Side-chain changes in a minibinder against a Ruegeria ATP-binding protein

A helical phenylalanine, lying between a greasy surface and a pair of glutamates, marked the binding site on the target, an ATP-binding protein from Ruegeria. All structures and binding effects described here were predicted, and none was measured.

Target sequence: MRAVWPMDQKVTFQMLKAEIQLANTLSAVPGLLDQLDRTLAAMDVPDADAFQVKLALEELITNAINYGFDAGQTSQLEVALQRQNEDLICELRDHGRIFNPLDVVEPDVTLDVDHRKVGGLGVFFVRQVMDDVSYERAGNMNVMRLRKTLGREGE

Starting binder sequence: EEELKELLRELKEEVIEMMKEDFGEEEYEKYLSFMGSLEKMSKNPKEALIPFITLAKIVRRRRRYRQQ

Modelled complex:
């Protein structure tokens, strides 16, 4: 009944919502990036915006994996995407330890190139490419929420 | 100042060289366009360094993905 043809109808319409899950390991990140390519294209996100969103999500996800869990701890992260007219809303959800990356002190960039003291720089990068970034701890879950107005960079 | 501008130039060159070795031409042009946008969004050379340092880190990490 429904399993035969529901995807045909959804393929002919713009996708407005999607959820992607990944393991809390860096080896899962390339697969996430491939899924984001397909998902953002299905949401009609312009290539320039999708490129920037992927960079932002990659930084936040690698931070969550690197800092949110003990070695050997297994868990799942979730990326939720929603298009609302000309806005793309992204949420990164994890069950790691309480950690708000927006509270990280800005490092001295004059000394940090090639020295691996760049842990806090990802947040400032995310704020440069996204129009809104916020964090909340919802129960035992970290929720990073991002918003980007689409098409603004398309000259 | 002048040191910051030179550091930014070196970092941009590093990103470009990494992309030429391991990325396809279509992806390379997306990175070039984005780098231009980052410079336009930045108010001064010091603020431009933060996103370019992050971008270089991302590109290095993505190169490692391709080698696996």

The 68-residue binder met the target mainly through helices 2 and 3, with binder Phe34, Thr54 and Ile58 gathered around that phenylalanine, target Phe125. Each mutant was built from, and compared with, the reference, meaning the best design up to that point. All changes were in the binder.

1. With p.Arg60Leu in helix 3, the complex was predicted to be far more loosely bound. The mutant could not be placed reliably on the target. Arg60 had made no lasting contact there, so the contacts did not explain the loss.

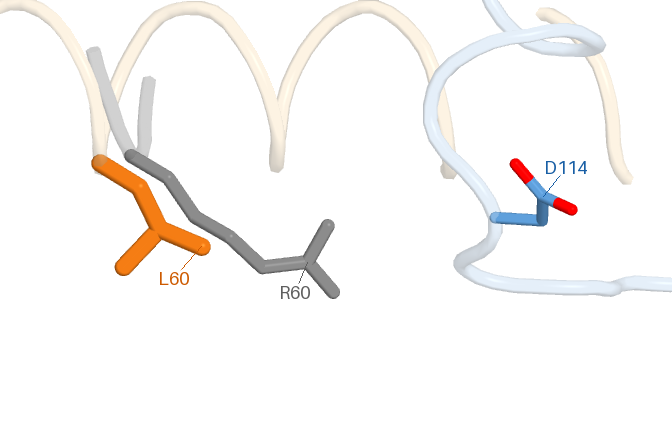
The p.Arg60Leu change near target Asp114, with the old side chain gray, the new one orange and target residues blue. Dashes in these pictures mark polar contacts in a single prediction; a bond that most other predictions lack is treated as absent in the text.

2. With p.Thr54Ile in helix 3, the modelled association deteriorated. Thr54 had rested against target Glu59 and Phe125 and hydrogen-bonded to the backbone of target Leu121. The mutant's placement was uncertain; isoleucine may have been too bulky for this spot.

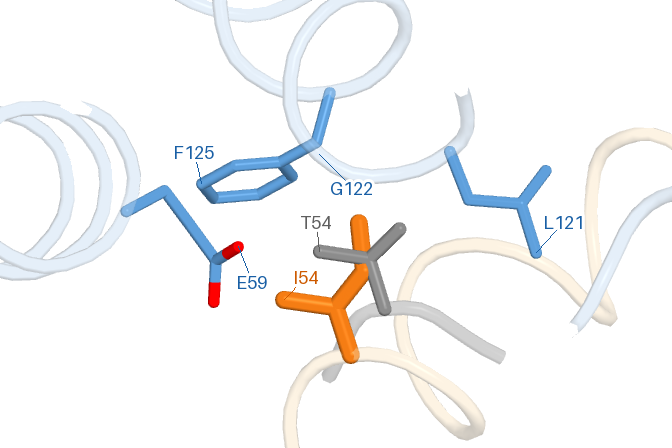
The p.Thr54Ile change with target Glu59, Leu121, Gly122 and Phe125.

3. For p.Glu14Val, p.Phe34Tyr, p.Arg62Lys and p.Tyr65Met together, predicted binding moved steeply downward. No dependable binding mode emerged. Binder Phe34 (helix 2) had touched target Phe51, Gln52, Leu55, Phe125 and Val129, a mostly nonpolar setting that might resist a hydroxyl. However, binder Arg62 and Tyr65 (helix 3) had both engaged target Glu58, so blame could not be assigned. Binder Glu14 (helix 1) had no steady contact.

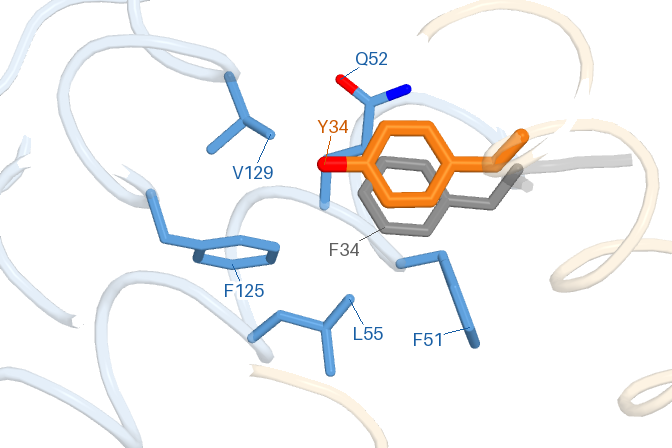
The p.Phe34Tyr change, overlaid on the earlier pose, with target Phe51, Gln52, Leu55, Phe125 and Val129.

4. The mutant carrying p.Lys30Gln, p.Lys46Glu, p.Thr54Val and p.Lys57Arg gained predicted strength and became the reference. In binder helix 3, Val54 replaced the hydrogen bond to target Leu121 with nonpolar contact, Glu46 settled against target Val109, Arg57 kept the salt bridge to target Glu59, and the unchanged Pro51 reached target Phe124. Binder Gln30 (helix 2) stayed on target Phe51. Valine, close to threonine in size, plausibly fitted where isoleucine had not, but no change was isolated.

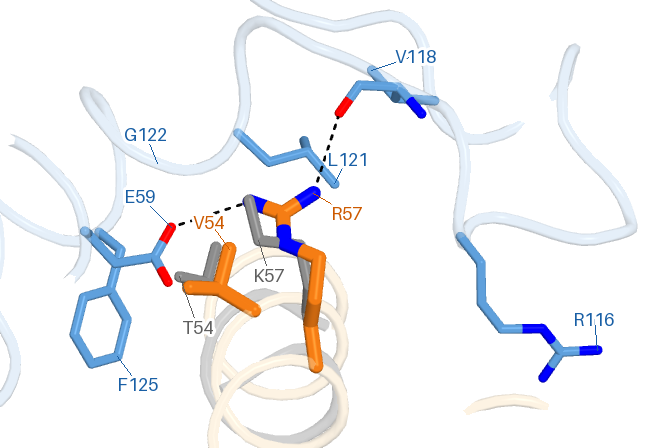
The p.Thr54Val and p.Lys57Arg changes with target Glu59, Arg116, Val118, Leu121, Gly122 and Phe125.

5. With p.Gln30His, p.Glu47Gln, p.Ile53Met and p.Arg60Ile, the modelled complex seemed much more loosely bound. Its arrangement was unresolved. Binder Gln30 had lain on target Phe51, while binder Glu47 and Ile53 (helix 3) had only grazed target Phe124 and Leu121, respectively. As in mutant 1, Arg60 had become hydrophobic, a possible but unproven common cause.

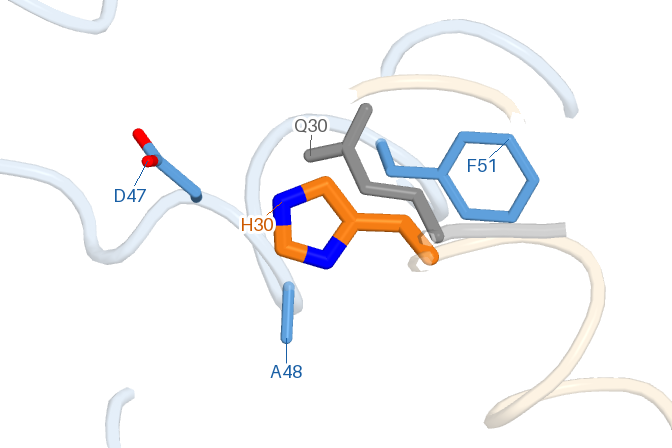
The p.Gln30His change with target Asp47, Ala48 and Phe51.

6. With p.Pro51Leu in helix 3, the predicted association improved greatly, and this mutant became the reference. Leucine kept proline's contacts with target Phe124 and Phe125 and added target Gln128. From binder helix 2, Leu38 now met target Phe125, and Met41 met target Gln128 and Val129. Leucine probably filled the space beside the aromatic rings better, and it also restored a backbone NH to the helix.

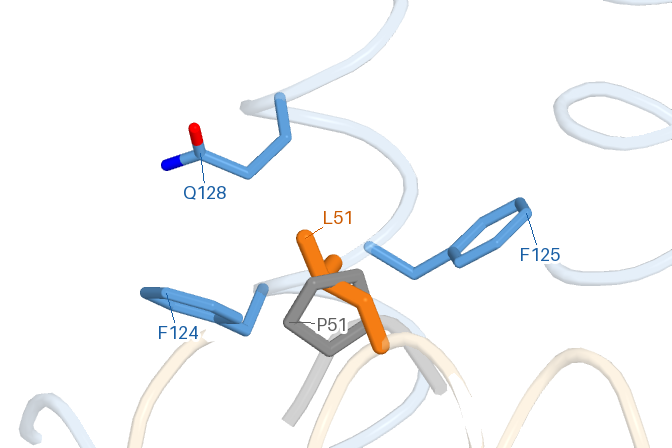
The p.Pro51Leu change with target Phe124, Phe125 and Gln128.

7. For p.Leu51Ile, the computed direction of binding was sharply downward. Isoleucine touched the same three target residues, but the contacts recently gained by binder Leu38 and Met41 disappeared. Because the two side chains are isomers, shape was the likely cause: branching next to the backbone may have disturbed the neighbouring packing.

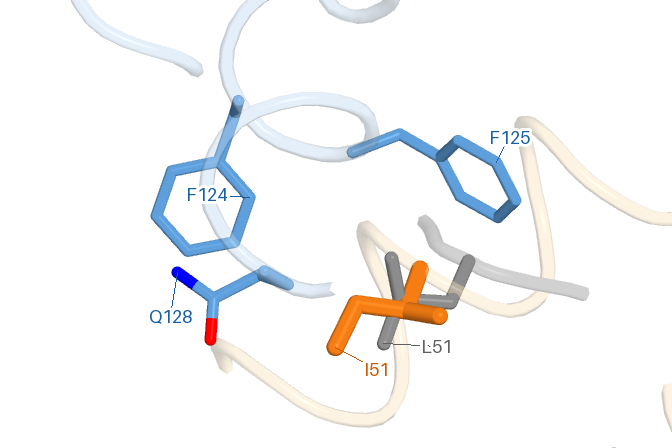
The p.Leu51Ile change with target Phe124, Phe125 and Gln128.

8. The mutant combining p.Tyr31Phe, p.Leu55Asn, p.Arg57Gln and p.Arg61Asn lost much of the reference's predicted strength. It could not be positioned with confidence. Binder Arg61 (helix 3) had formed salt bridges with target Glu58 and Glu59, which a short, neutral asparagine cannot do. That was only one candidate cause, since binder Tyr31 (helix 2) had contacted target Phe51, and binder Leu55 and Arg57 (helix 3) had brushed the target in this reference.

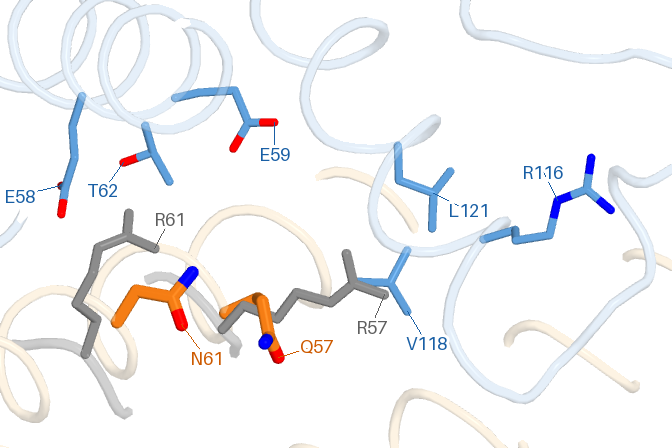
The p.Arg61Asn and p.Arg57Gln changes with target Glu58, Glu59, Thr62, Arg116, Val118 and Leu121.

9. With p.Arg62Phe in helix 3, the complex was predicted to be more tightly bound, and the change was carried into the reference. Arginine had touched target Leu33 and paired with target Glu58, but sat near the like charge of target Lys54. Phenylalanine lay against target Leu33, Leu55 and Glu58. Binder Tyr65 also gained packing with target Glu58, while binder Ile58 lost target Glu59. Nonpolar burial and relief of repulsion apparently outweighed the salt bridge.

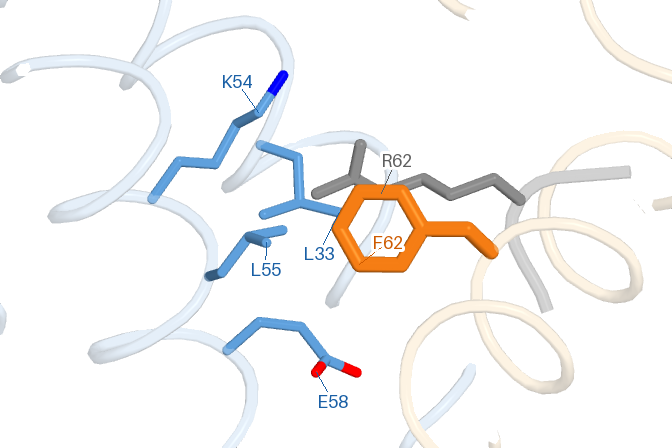
The p.Arg62Phe change with target Leu33, Lys54, Leu55 and Glu58.

10. With p.Leu55Met in helix 3, the computed association worsened. The binder's leucine had only skimmed target Leu55 and Phe125, whereas methionine pressed on target Leu55. Binder Ile50 gained target Pro107, and binder Met41 lost target Val129. These small exchanges offered no clear explanation.

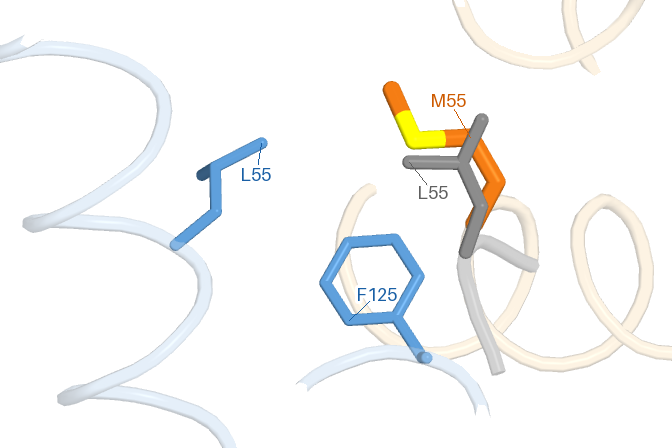
The binder's p.Leu55Met change with target Leu55 and Phe125.

11. For p.Ser37Lys in helix 2, predicted binding showed no clear movement, and the reference stood. Serine had made no stable contact; lysine formed a salt bridge with target Glu153, while binder Met41 lost target Val129. An ion pair at the rim may have been worth little in competition with water.

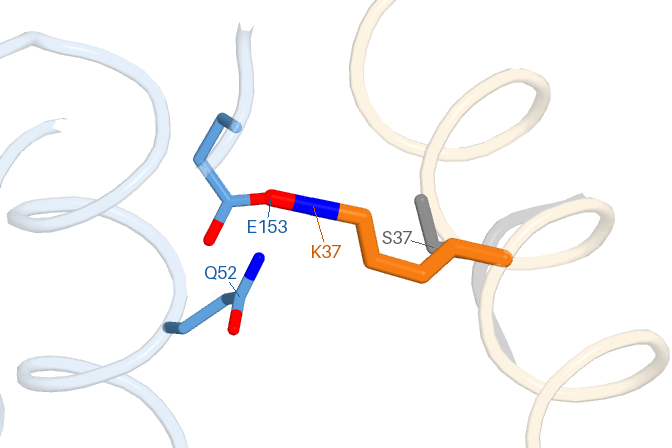
The p.Ser37Lys change with target Gln52 and Glu153.

12. The mutant with p.Leu4Tyr, p.Leu7Ala, p.Tyr31Leu and p.Leu51Glu fell far below the reference in predicted strength. Binder Glu51 still touched target Phe124 and Gln128, but both it and binder Leu38 lost target Phe125, and binder Met41 lost target Val129. In binder helix 1, Tyr4 grazed target Val109 and Ala7 gave up a faint contact with target Val113. Binder Leu31 stayed on target Phe51, and binder Phe62 gained target Lys54. A charge beside the aromatic rings was the likeliest liability, though it was not tested alone.

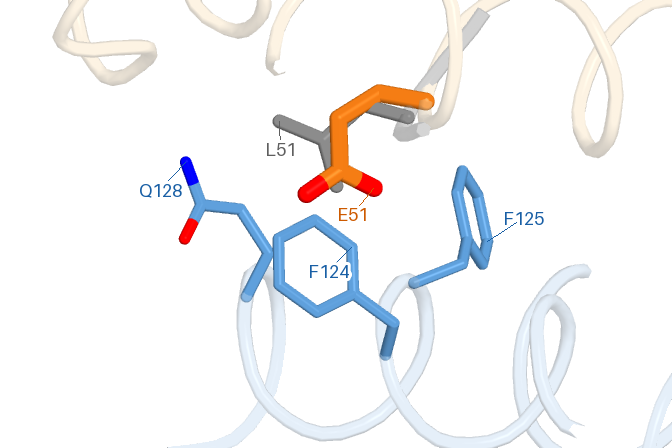
The p.Leu51Glu change with target Phe124, Phe125 and Gln128.

13. With p.Gln30Leu in helix 2, the modelled complex seemed about as tightly bound, and the change was not kept. Leucine rested on target Phe51, as glutamine had. Binder Tyr31 gained target Leu55 and binder Ile53 gained target Val113, while binder Met41 lost target Val129. This contact evidently accepted either a polar or a nonpolar side chain.

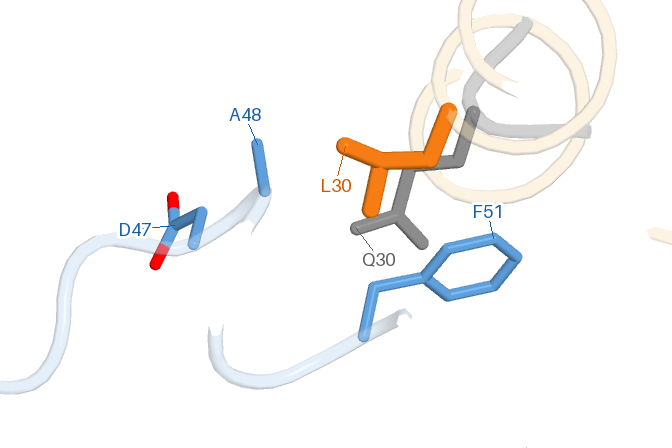
The p.Gln30Leu change with target Asp47, Ala48 and Phe51.

14. With p.Ser37Ala, p.Leu51Tyr, p.Val54Ile and p.Tyr65Phe, the predicted association deteriorated severely. No trustworthy placement was obtained. Binder Val54 had fitted against target Leu121, Gly122 and Phe125, so enlarging both it and binder Leu51 may have crowded the aromatic patch. The hydroxyl that bonded binder Tyr65 to target Glu58 was also removed, whereas binder Ser37 had no steady partner. The effects could not be separated.

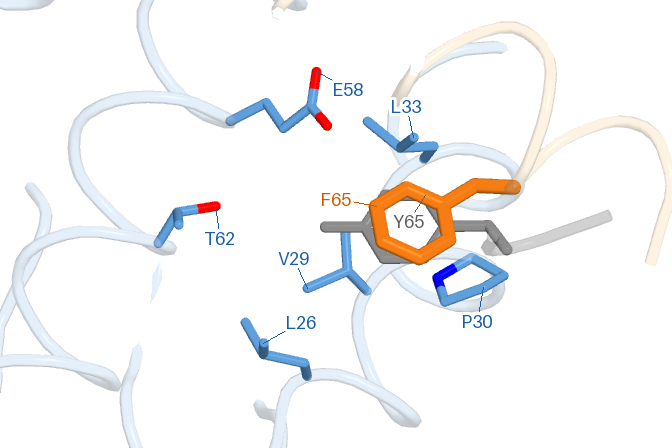
The p.Tyr65Phe change with target Leu26, Val29, Pro30, Leu33, Glu58 and Thr62.

15. For p.Tyr65Asp, near the end of helix 3, computed binding turned strongly downward. Tyrosine had covered target Val29, Pro30, Leu33 and Glu58 and hydrogen-bonded to the last of these. Aspartate reached only target Pro30, the binder shifted, and binder Phe62 lost target Glu58. A short acid was presumably ill suited to a nonpolar patch beside a glutamate.

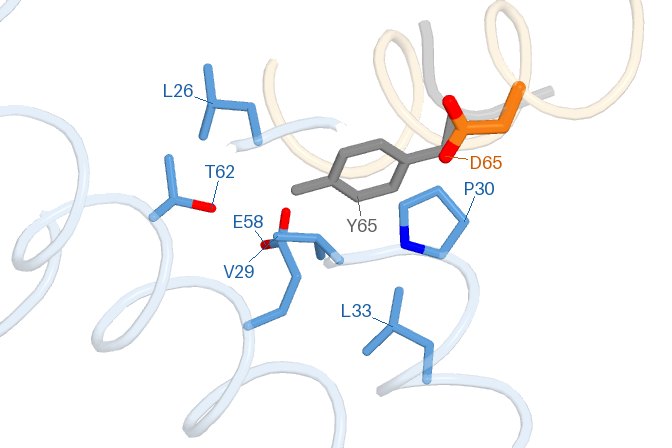
The p.Tyr65Asp change with target Leu26, Val29, Pro30, Leu33, Glu58 and Thr62.

16. The p.Arg61Lys mutant, altered in helix 3, lost predicted strength against the reference. Lysine kept the salt bridges to target Glu58 and Glu59, but a hydrogen bond replaced arginine's packing against target Thr62. Charge alone therefore seemed insufficient; the broad guanidinium group may have spanned the two acids better.

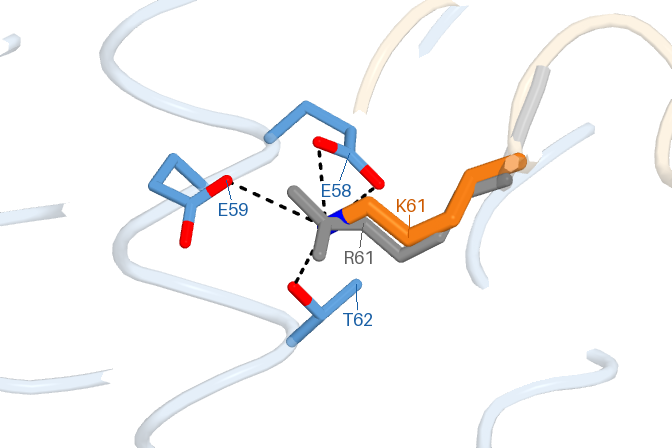
The p.Arg61Lys change with target Glu58, Glu59 and Thr62.

17. With p.Tyr65Phe alone, the complex was predicted to be more loosely bound. The ring still covered target Val29, Pro30 and Leu33, but lost both packing and hydrogen bonding with target Glu58. Binder Leu49 gained target Val113, and binder Val54 lost target Gly122. Together with the larger loss for aspartate, this suggested that both ring and hydroxyl contributed.

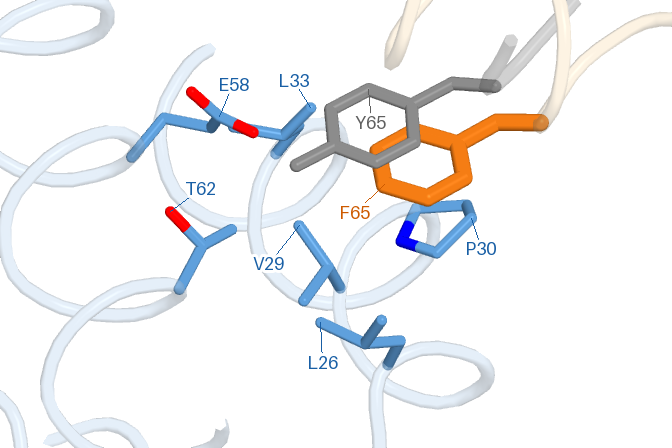
The p.Tyr65Phe change with target Leu26, Val29, Pro30, Leu33, Glu58 and Thr62.

The best design was mutant 9, which carried p.Lys30Gln, p.Lys46Glu, p.Pro51Leu, p.Thr54Val, p.Lys57Arg and p.Arg62Phe. Its interface was modelled with confidence, and it was predicted to bind far better than the starting design.

Final binder sequence: EEELKELLRELKEEVIEMMKEDFGEEEYEQYLSFMGSLEKMSKNPEEALILFIVLARIVRRFRRYRQQ

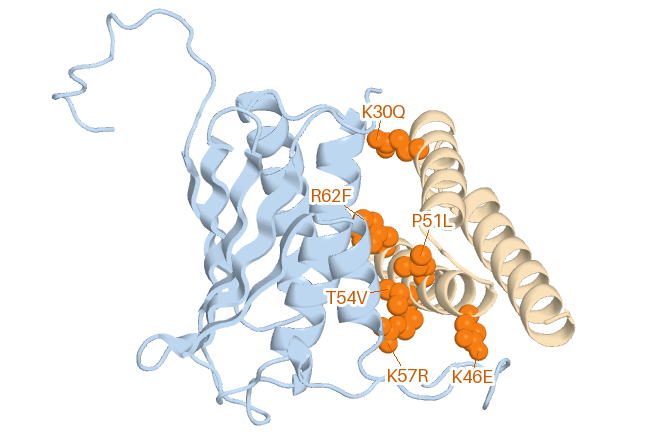
The whole final complex, with the target pale blue, the binder pale orange and side chains that differ from the start as orange spheres.

Overall, the predictions favored closely fitted nonpolar side chains around target Phe124 and Phe125: leucine at binder position 51 and a small residue such as valine at 54, surrounded by binder Phe34, Leu38, Met41, Ile50 and Ile58. Target Glu58 and Glu59 were best met by arginine at binder position 61, with binder Arg57 also able to pair with Glu59. The patch around target Leu33 favored phenylalanine at binder position 62 and tyrosine at 65, whose hydroxyl reached target Glu58. Binder positions 30 and 37 accepted leucine and lysine, respectively, without benefit. The predictions argued against isoleucine at binder position 51 or 54, proline and probably glutamate at 51, methionine at 55, lysine at 61, and aspartate or phenylalanine at 65. They also disfavored a hydrophobic replacement for binder Arg60, although it made no steady contact with the target.